# Covering a greasy, tryptophan-lined surface with a nanobody

## The surface being covered

The target is a bacterial protein of the nuclear transport factor 2 family, possibly one domain of a longer chain. The binder is a nanobody that covers a largely hydrophobic surface near the target's C-terminus. Helical residues Pro125, Ala126, Leu128, Leu129 and Leu130 run through its middle, Trp116 and Trp132 flank one side, and Ile135 and Leu136 lead towards Lys142 and Lys143. Structures and outcomes alike were computed, not measured at the bench.

Target sequence: MHPNEQLIERFYQSFQKRDADGMAACYHQDVLFSDPVFPDLRGDAARGMWRMLCARGKDLELTFNAVRADDSTGSAHWEARYTFSGSGRKVHNTIDAQFEFRDGKIYRHEDQFDFWRWSRMALGPAGLLLGWTPILRNGVRKKAAKGLADFMAKSR

Starting nanobody: QVQLQESGGGLVQAGGSLRLSCAASGNIYRLNVMGWYRQAPGKEREFVASILSDGSTKYADSVKGRFTISRDNAKNTVYLQMNSLKPEDTAVYYCAVVPYTLDGDLRLDLYWGQGTQVTVSS

The predicted pose of the binder on its target:
């Protein structure tokens, strides 16, 4: 198994245990992260986002597979099942991850998932009516960014 | 307080047409999404179509090309023109509205109508 494949596996295995320090250890200090909800996180903000998810994800069930990497890039598929606290609804999200590596660490991490599918599960029929629009996506992004900022402020 | 009143349902032969209407009373704000769901006996409620205040639309694949959603913003009314109807379109059709003045609020206020029966005979 390529060392960068082992690095990806450690990242997700840490997440399965809600071990935020283990996840952070897989990241380069200047890491770049993005997904549909958090489009541009850097360094401490990226690490803080995973710490927030580990702290709040008490019913999270996570699986991953299709881990592939070479010296410079990697990919994985992962899935999360949890209760969305904003609505109490059950979510099963399916995510495809892309990685770039620097100095034996994850330097860039891009997660892709279907936002409309997520919003249907998380927000129900309202999400289905509106989740295909940039309006809802931008609203979710704004709320998520504030939630992360508040979490990081309290952790100081 | 928002209330929705559907009308226009009924019995029609396969290949026929019906036009559903749904009028909203109460404050749905200038910016909102209105849409239609349907529920056949023994099945879950399913998405049919939605339309934003600016006229942008989305359709379920099963109705594309046959159904047209439209709205009259001055009357807060949404319409569903249903052409080339099939027995599979038989269901109770529900109108829905969501205001979207939400600034990142993930709690969306959804309002449902009472439903109107559409029956397509073969």
């Amino acid at each position: 198994m390529h060392p960068n494949e082992q690095l990806i596996e450690r990242f997700y295995q840490s997440f399965q245990k809600r071990d935020a320090d283990g996840m952070a250890a897989c990241y380069h200090q200047d890491v770049l992260f993005s997904d549909p909800v958090f489009p541009d996180l850097r360094g401490d903000a990226a690490r803080g986002m995973w710490r927030m998810l580990c702290a709040r994800g008490k019913d999270l069930e996570l699986t991953f597979n299709a881990v592939r990497a070479d010296d410079s890039t990697g990919s994985a598929h992962w899935e999360a099942r949890y209760t969305f606290s904003g609505s109490g609804r059950k979510v099963h999200n399916t995510i495809d991850a892309q990685f770039e590596f620097r100095d034996g660490k994850i330097y860039r991490h891009e997660d892709q998932f279907d936002f409309w599918r997520w919003s249907r599960m998380a927000l129900g029929p309202a999400g289905l009516l509106l989740g295909w629009t940039p309006i809802l996506r931008n609203g979710v992004r704004k709320k998520a960014a504030k939630g992360l900022a508040d979490f990081m402020a309290k952790s100081r | 307080q928002v209330q929705l009143q559907e009308s226009g349902g009924g019995l029609v032969q396969a290949g026929g047409s019906l036009r559903l209407s749904c009028a909203a009373s109460g404050n749905i704000y200038r910016l909102n999404v209105m849409g239609w769901y349907r529920q056949a006996p023994g099945k879950e409620r399913e998405f049919v179509a939605s339309i934003l205040s600016d006229g942008s639309t989305k359709y379920a694949d099963s109705v594309k090309g046959r159904f047209t959603i439209s709205r009259d913003n001055a009357k807060n009314t949404v319409y569903l023109q249903m052409n080339s109807l099939k027995p599979e379109d038989t269901a109770v059709y529900y109108c829905a509205v969501v205001p979207y003045t939400l600034d990142g609020d993930l709690r969306l206020d959804l309002y449902w109508g009472q439903g109107t029966q559409v029956t397509v005979s073969s």

Numbering simply counts along each chain, so it differs from standard antibody schemes. In the starting model, the binder's CDR2 faced the tryptophans, its CDR3 lay along the leucines and Ile135, and framework residues Tyr37, Phe47 and Trp112 covered the stretch from Pro125 to Leu129.

## CDR2 beside the two tryptophans

The first round combined Gly35→Met/Thr57→Tyr/Lys58→Trp in the binder. Gly35 lightly touched target Leu129, Thr57 grazed target Trp132, and Lys58 lay against target Trp116 and Trp132. The triple swap ranked far lower than the start, which remained the running best. The model gave no reliable placement for the new side chains. Three larger groups arriving together may have crowded the interface, but the round cannot say which mattered most.

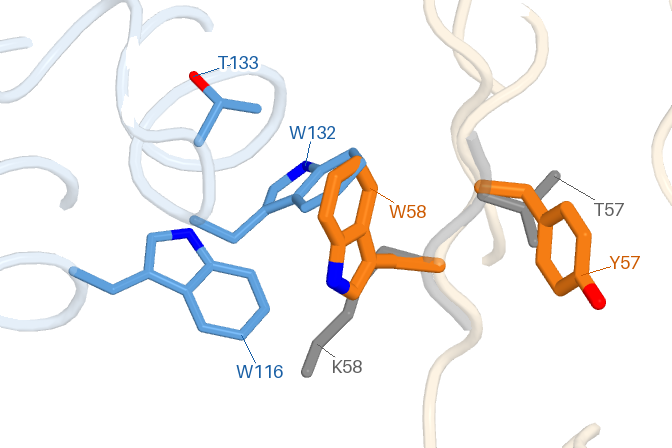
Binder swaps Lys58→Trp/Thr57→Tyr laid onto the earlier design's pose, with old side chains gray, new ones orange, and target Trp116, Trp132 and Thr133 blue. Dashes in these pictures mark polar contacts in a single prediction; the text goes by what most predictions agree on, which may be fewer bonds.

The second round was a single swap, Ser50→Met. The Ser50 side chain hydrogen-bonded to the backbone of target Leu129 and to Trp132, and also rested against Leu129. Predicted binding was reduced, and the running best stood. No dependable pose emerged for Met50, but methionine lacks the hydroxyl that made those hydrogen bonds, which probably contributed.

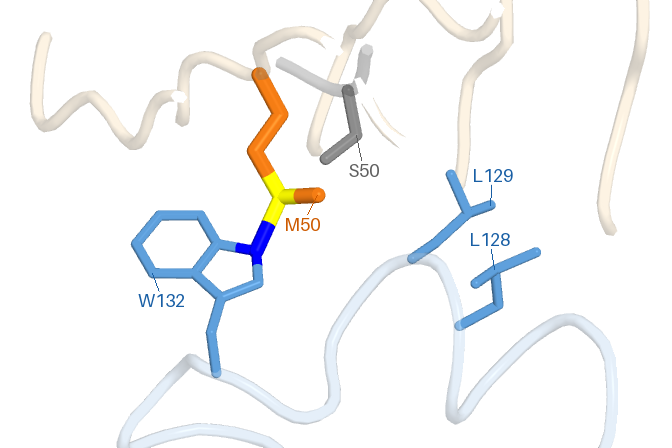
Binder swap Ser50→Met, with target Leu128, Leu129 and Trp132.

## The far end of CDR3, and back to Ser50

Round three paired Thr57→Ser with Leu106→Ile. Thr57 only grazed target Trp132, while Leu106, in CDR3, had slight contact with target Val140 and Lys143. The pair ranked higher and became the running best. Ser57 still just brushed Trp132, whereas Ile106 now sat against target Leu136 and Gly139. That added hydrophobic contact is a plausible source of the gain, though the two swaps were not separated.

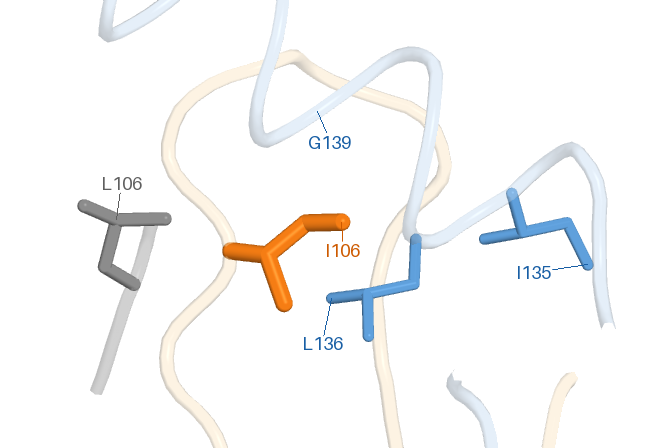
Binder swap Leu106→Ile, the old binder laid onto the new pose, with target Ile135, Leu136 and Gly139.

Round four returned to position 50 with Ser50→Phe, again replacing the side chain that bonded to target Trp132 and the Leu129 backbone. The modelled interaction became far weaker, so the swap was dropped. Phe50 had no trustworthy pose. Like methionine, phenylalanine cannot make the serine's hydrogen bonds, and it is much bulkier.

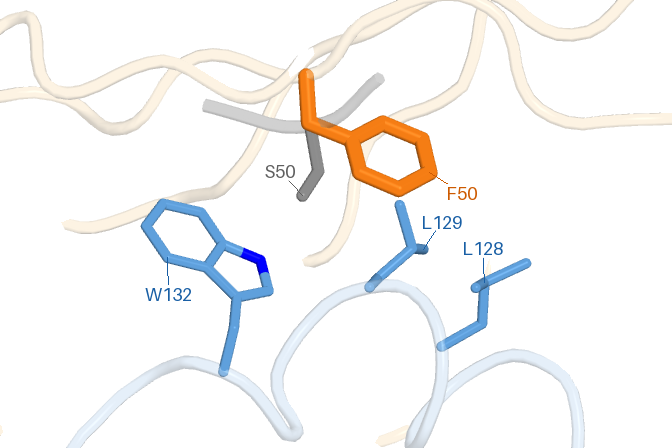
Binder swap Ser50→Phe, with target Leu128, Leu129 and Trp132.

Round five tried Leu31→Asn in CDR1 with Leu102→Val in CDR3. Neither original leucine had a steady contact with the target. Predicted binding was essentially unchanged, and the pair was not carried forward. The replacements touched nothing steadily either, which fits the flat result.

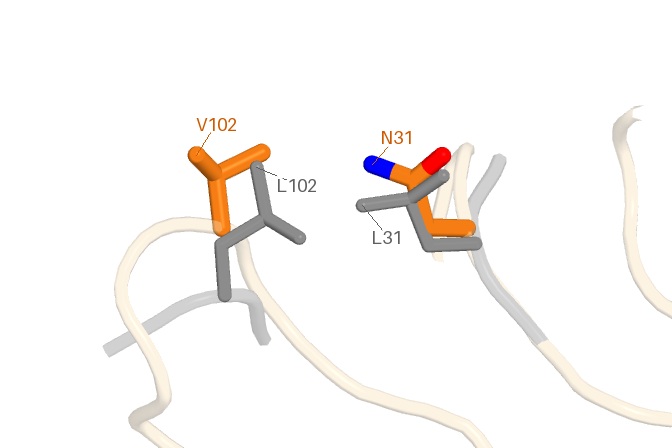
Binder swaps Leu102→Val/Leu31→Asn, with no target residue close enough to be drawn.

## The hydrophobic middle: positions 33, 52 and 98

Round six combined Val33→Ile with Leu52→Ser. Binder Val33 lay against target Leu129 and Leu130, and binder Leu52 covered target Trp132 and Thr133. The double swap was computed to be strongly unfavorable, and the running best stayed put. Neither new side chain was placed with confidence. Serine offers far less hydrophobic surface than leucine, a likely part of the problem, but the contribution of Ile33 is unresolved.

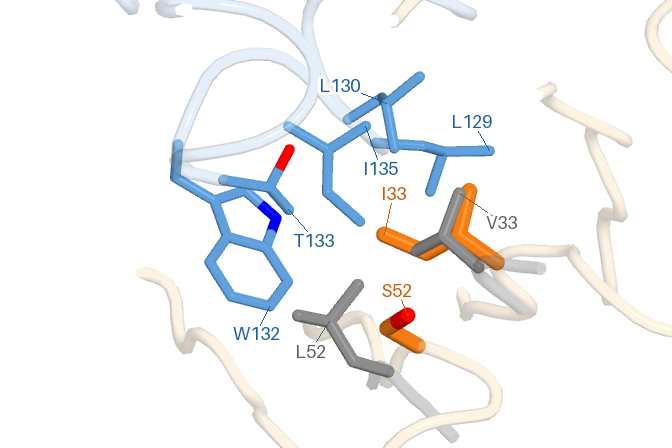
Binder swaps Val33→Ile/Leu52→Ser, with target Leu129, Leu130, Trp132, Thr133 and Ile135.

Round seven brought Tyr29→Pro/Val98→Leu/Arg107→Lys. Only Val98 had a steady target contact, with Ala126. This version was expected to be a stronger binder and became the running best. Leu98 reached Leu130 as well as Ala126, while Pro29 and Lys107 remained clear of the target. The longer hydrophobic side chain may account for some of the improvement, but the other two swaps cannot be ruled out.

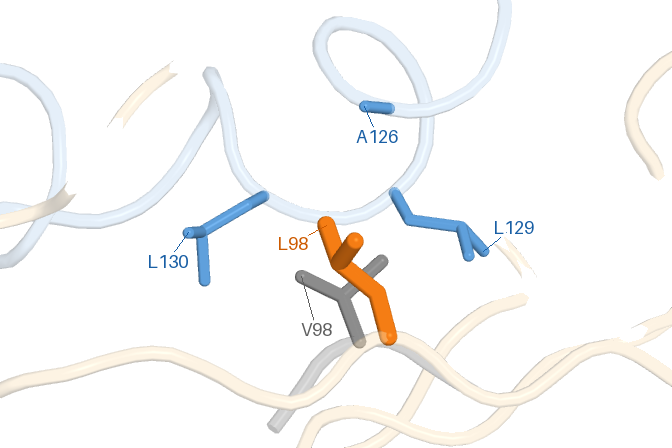
Binder swap Val98→Leu, with target Ala126, Leu129 and Leu130.

Round eight joined Ser50→Thr to Gly104→Leu. Ser50 held its hydrogen bonds to target Trp132 and the Leu129 backbone; Gly104 lightly touched target Ile135, Leu136 and Gly139. The result ranked far lower and was set aside. Thr50 kept its bond to Trp132 but lost the one to Leu129, and binder Tyr37 lost its hydrogen bond to the Pro125 backbone. Leu104 did gain contact with Ile135 and Leu136. The added greasy contact seemingly did not make up for the lost polar ones.

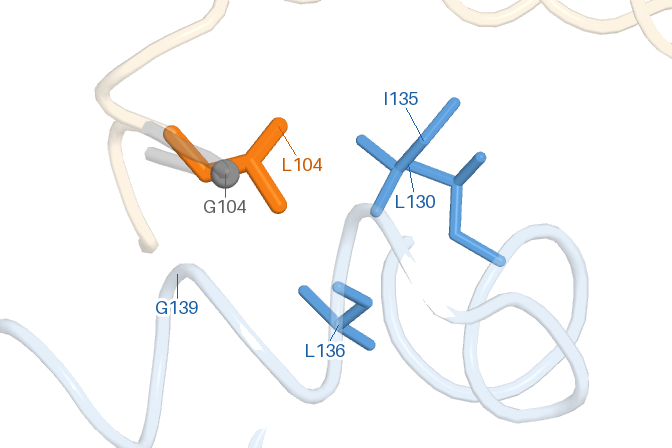
Binder swap Gly104→Leu, with target Leu130, Ile135, Leu136 and Gly139.

## The edge of CDR2, the core and Tyr100

Round nine tested Ser57→Glu alone, at a position that only skimmed target Trp132. It was expected to be a weaker binder, and the running best held. Glu57 still only skimmed Trp132. Elsewhere, binder Asp105 gained a salt bridge to target Lys143, while binder Leu52 lost contact with Ile135. A negative charge beside a largely hydrophobic tryptophan is a reasonable suspect.

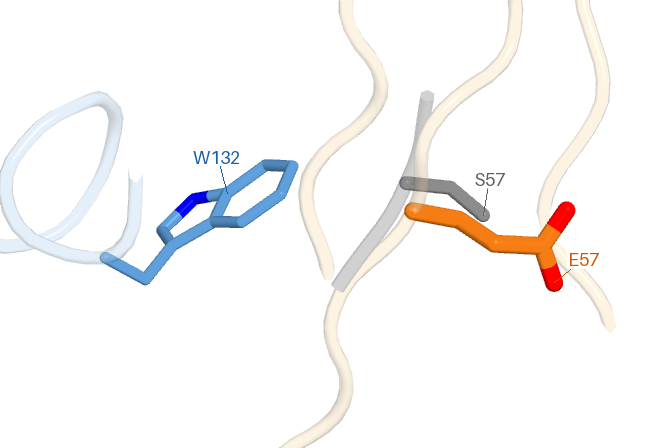
Binder swap Ser57→Glu, with target Trp132.

Round ten tried Val33→Thr/Ser57→Thr/Leu98→Val. Val33 touched target Leu129 and Leu130, Ser57 grazed Trp132, and Leu98 lay on Ala126 and Leu130. The trio ranked lower and was not kept. The new residues largely preserved these contacts, and Val98 even added Leu129, but Ser50 lost its hydrogen bond to Trp132 and Leu52 its contact with Ile135. Those indirect losses may explain the drop; no single swap can be blamed.

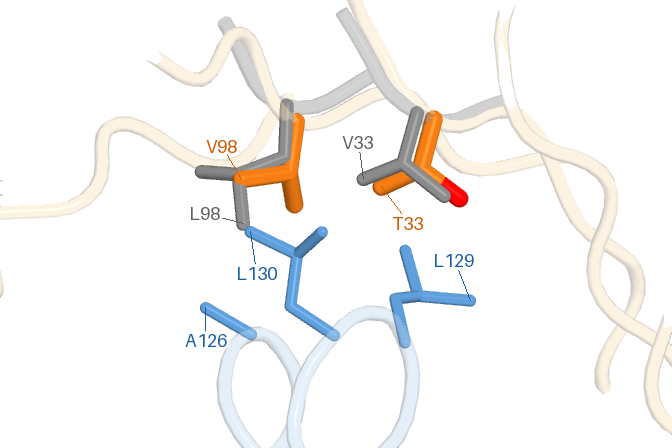
Binder swaps Leu98→Val/Val33→Thr, with target Ala126, Leu129 and Leu130.

Round eleven paired Tyr100→Lys with Leu108→Pro, both in CDR3. Tyr100 lay against target Leu130 and Ile135, and Leu108 lightly touched Ala126. The modelled interaction became much weaker, leaving the running best in place. Lys100 had no steady contact. Pro108 settled against Ala126, but Leu98 lost that same residue. A charged lysine is a poor substitute for an aromatic ring among hydrophobic neighbors, though Pro108 may also have done harm.

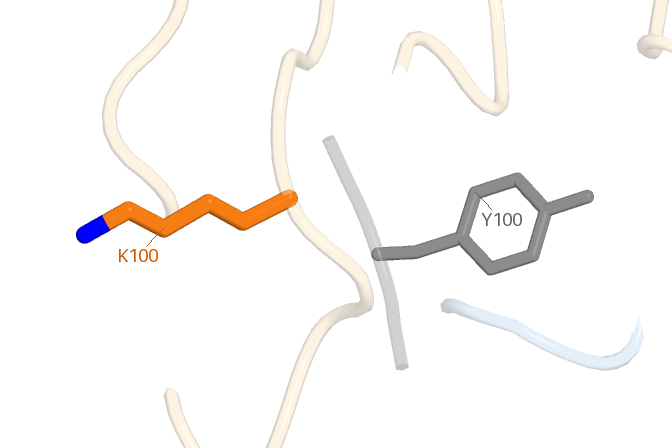
Binder swap Tyr100→Lys, the old binder laid onto the new pose, with no target residue close enough to be drawn.

## Leu52 and the CDR3 loop near the lysines

Round twelve combined Leu52→Met/Leu102→Val/Leu108→Ile. Leu52 covered target Trp132, Thr133 and Ile135; Leu102 had no steady contact, and Leu108 only a slight one with Ala126. Predicted binding was reduced, so the trio was left behind. Met52 kept all three contacts, and Asp103 and Asp105 gained salt bridges to target Lys142 and Lys143. Ile108 lost its touch on Ala126, but the contacts as a whole do not clearly explain the decline.

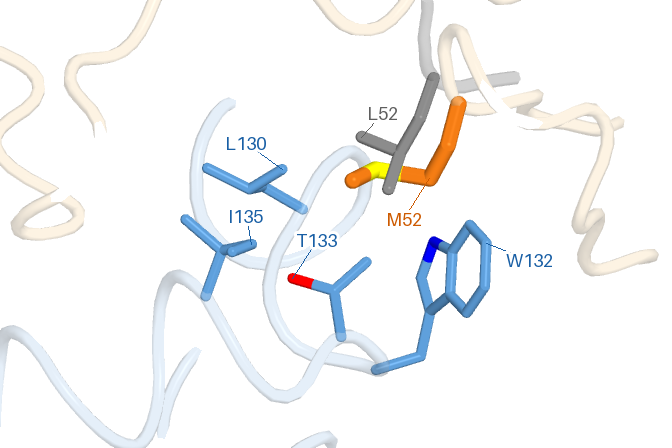
Binder swap Leu52→Met, with target Leu130, Trp132, Thr133 and Ile135.

Round thirteen made Leu102→Val by itself, again at a residue without steady target contact. It was computed to be favorable and became the running best. Val102 touched nothing directly, but neighboring Asp103 formed a salt bridge to target Lys142. This attraction between opposite charges may have helped.

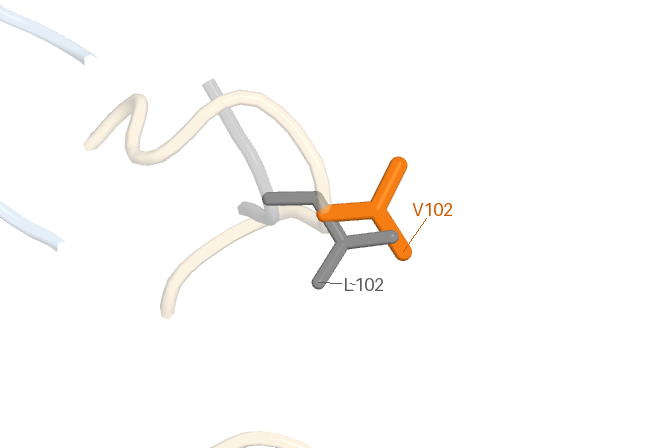
Binder swap Leu102→Val, with no target residue close enough to be drawn.

Round fourteen put Leu52→Ser together with Asp103→Glu. Leu52 covered target Trp132, Thr133 and Ile135, and Asp103 held the salt bridge to Lys142. The pair ranked far lower, and the running best survived. Neither replacement had a reliable pose. Glutamate keeps the negative charge, so the loss of hydrophobic surface at position 52 is the likelier weakness, although the swaps were not separated.

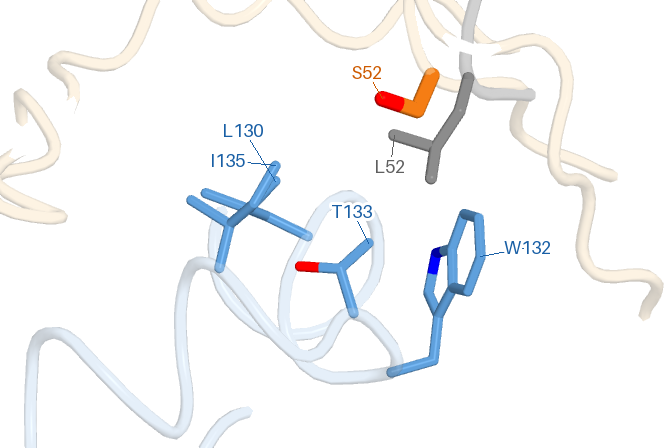
Binder swap Leu52→Ser, with target Leu130, Trp132, Thr133 and Ile135.

## Residues at the margins

Round fifteen combined Ser53→Arg in CDR2 with Pro99→Asn in CDR3, neither starting from a steady target contact. Predicted binding improved, and the pair was carried forward. Arg53 and Asn99 still made no steady contact, and Asp103 lost its salt bridge. Meanwhile, Leu98 gained Leu129, Val102 gained Ile135, and Ile106 gained Val140. The benefit therefore looks indirect, perhaps through this extra hydrophobic contact.

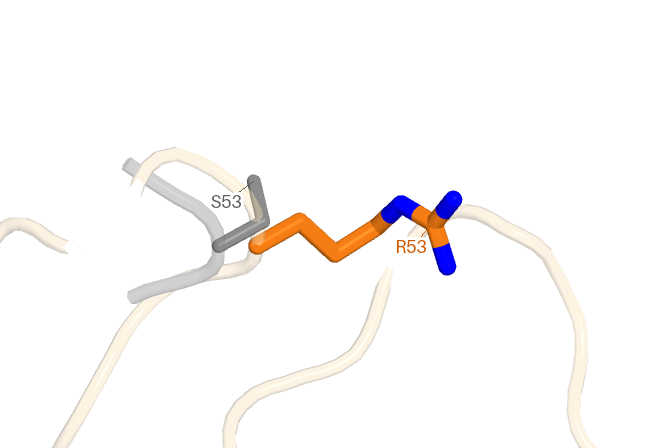
Binder swap Ser53→Arg, with no target residue close enough to be drawn.

Round sixteen tried Ser56→Asn, where the serine rested against target Trp132. Predicted binding was about the same, so the running best was retained. Asn56 kept the contact, and Asp103 regained its salt bridge to Lys142. Both residues are small and polar, consistent with the lack of change.

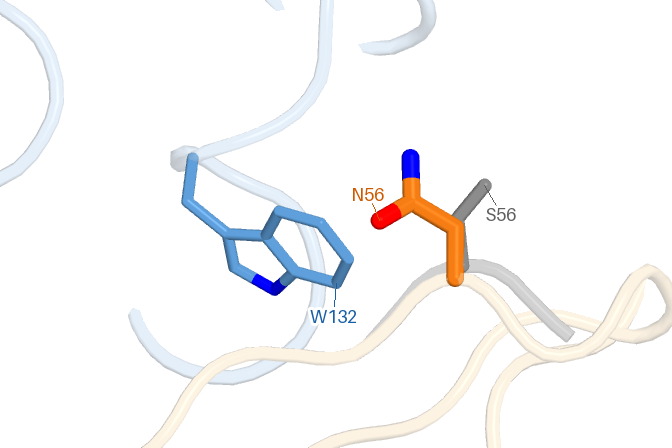
Binder swap Ser56→Asn, with target Trp132.

Round seventeen repeated Ser56→Asn and added Asp109→Asn, at a CDR3 residue with no steady target contact. The pair ranked level with the running best and was not adopted. Asn56 again lay against Trp132, Asn109 touched nothing steadily, and Ile106 gained Gly139 without a visible benefit.

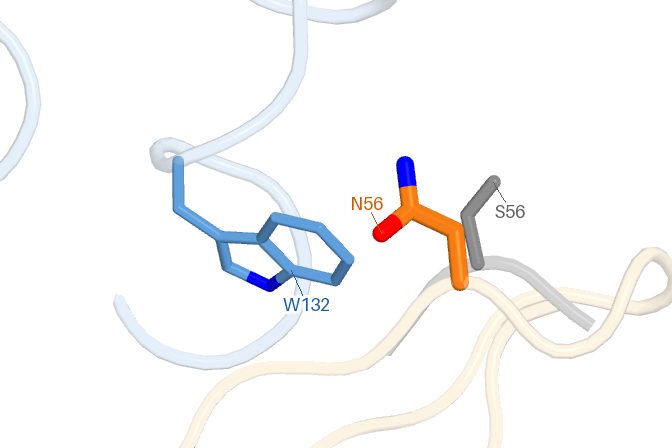
Binder swap Ser56→Asn from the pair with Asp109→Asn, with target Trp132.

## The design that came out ahead

The overall best was the round-fifteen design, which ranked far higher than the start. It carried Tyr29→Pro, Ser53→Arg, Thr57→Ser, Val98→Leu, Pro99→Asn, Leu102→Val, Leu106→Ile and Arg107→Lys.

Final nanobody: QVQLQESGGGLVQAGGSLRLSCAASGNIPRLNVMGWYRQAPGKEREFVASILRDGSSKYADSVKGRFTISRDNAKNTVYLQMNSLKPEDTAVYYCAVLNYTVDGDIKLDLYWGQGTQVTVSS

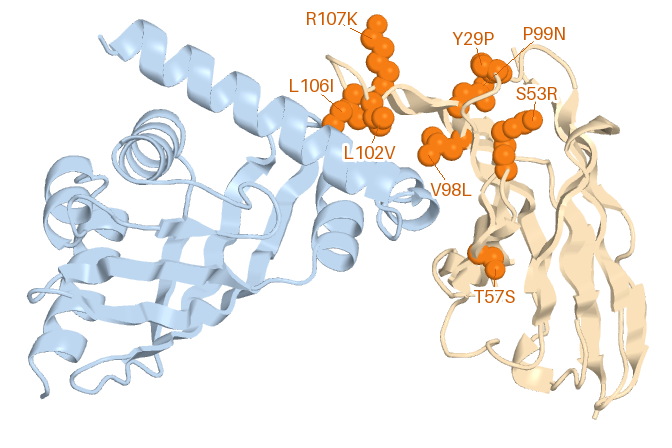
The whole final complex, with the target pale blue, the binder pale orange, and side chains that differ from the start shown as orange spheres.

## What this target wants from a binder

The predictions favor a hydrophobic binder surface with a few well-placed polar groups. Position 50 gave the clearest lesson: keep serine, whose small side chain bonds to both Trp132 and the Leu129 backbone. Methionine and phenylalanine each ranked lower alone; threonine did so only alongside Leu104.

Around the hydrophobic middle, the predictions favor Val33, Leu52, Leu98 and Tyr100. Replacements at 33, 52 and 100 appeared only in weaker combinations, so their individual costs remain uncertain. Leu98 arrived in a favorable trio, and reverting it was part of an unfavorable one. Further along CDR3, Val102 helped when tested alone, and Ile106 came in with a favorable pair. Leu108 is best kept, though its replacements were never isolated.

Beside Trp132, position 56 tolerated serine or asparagine, while position 57 favored a small, uncharged residue over glutamate. Lys58 also seems worth keeping, though tryptophan was tried there only within a triple. Asp103 and Asp105 can pair with the target's lysines, but these salt bridges came and went without tracking rank, so they look like extras, not anchors. The main things to avoid are losing Ser50's hydrogen bonds, trading hydrophobic contact for polar or charged groups in the middle, and introducing several bulky residues at once.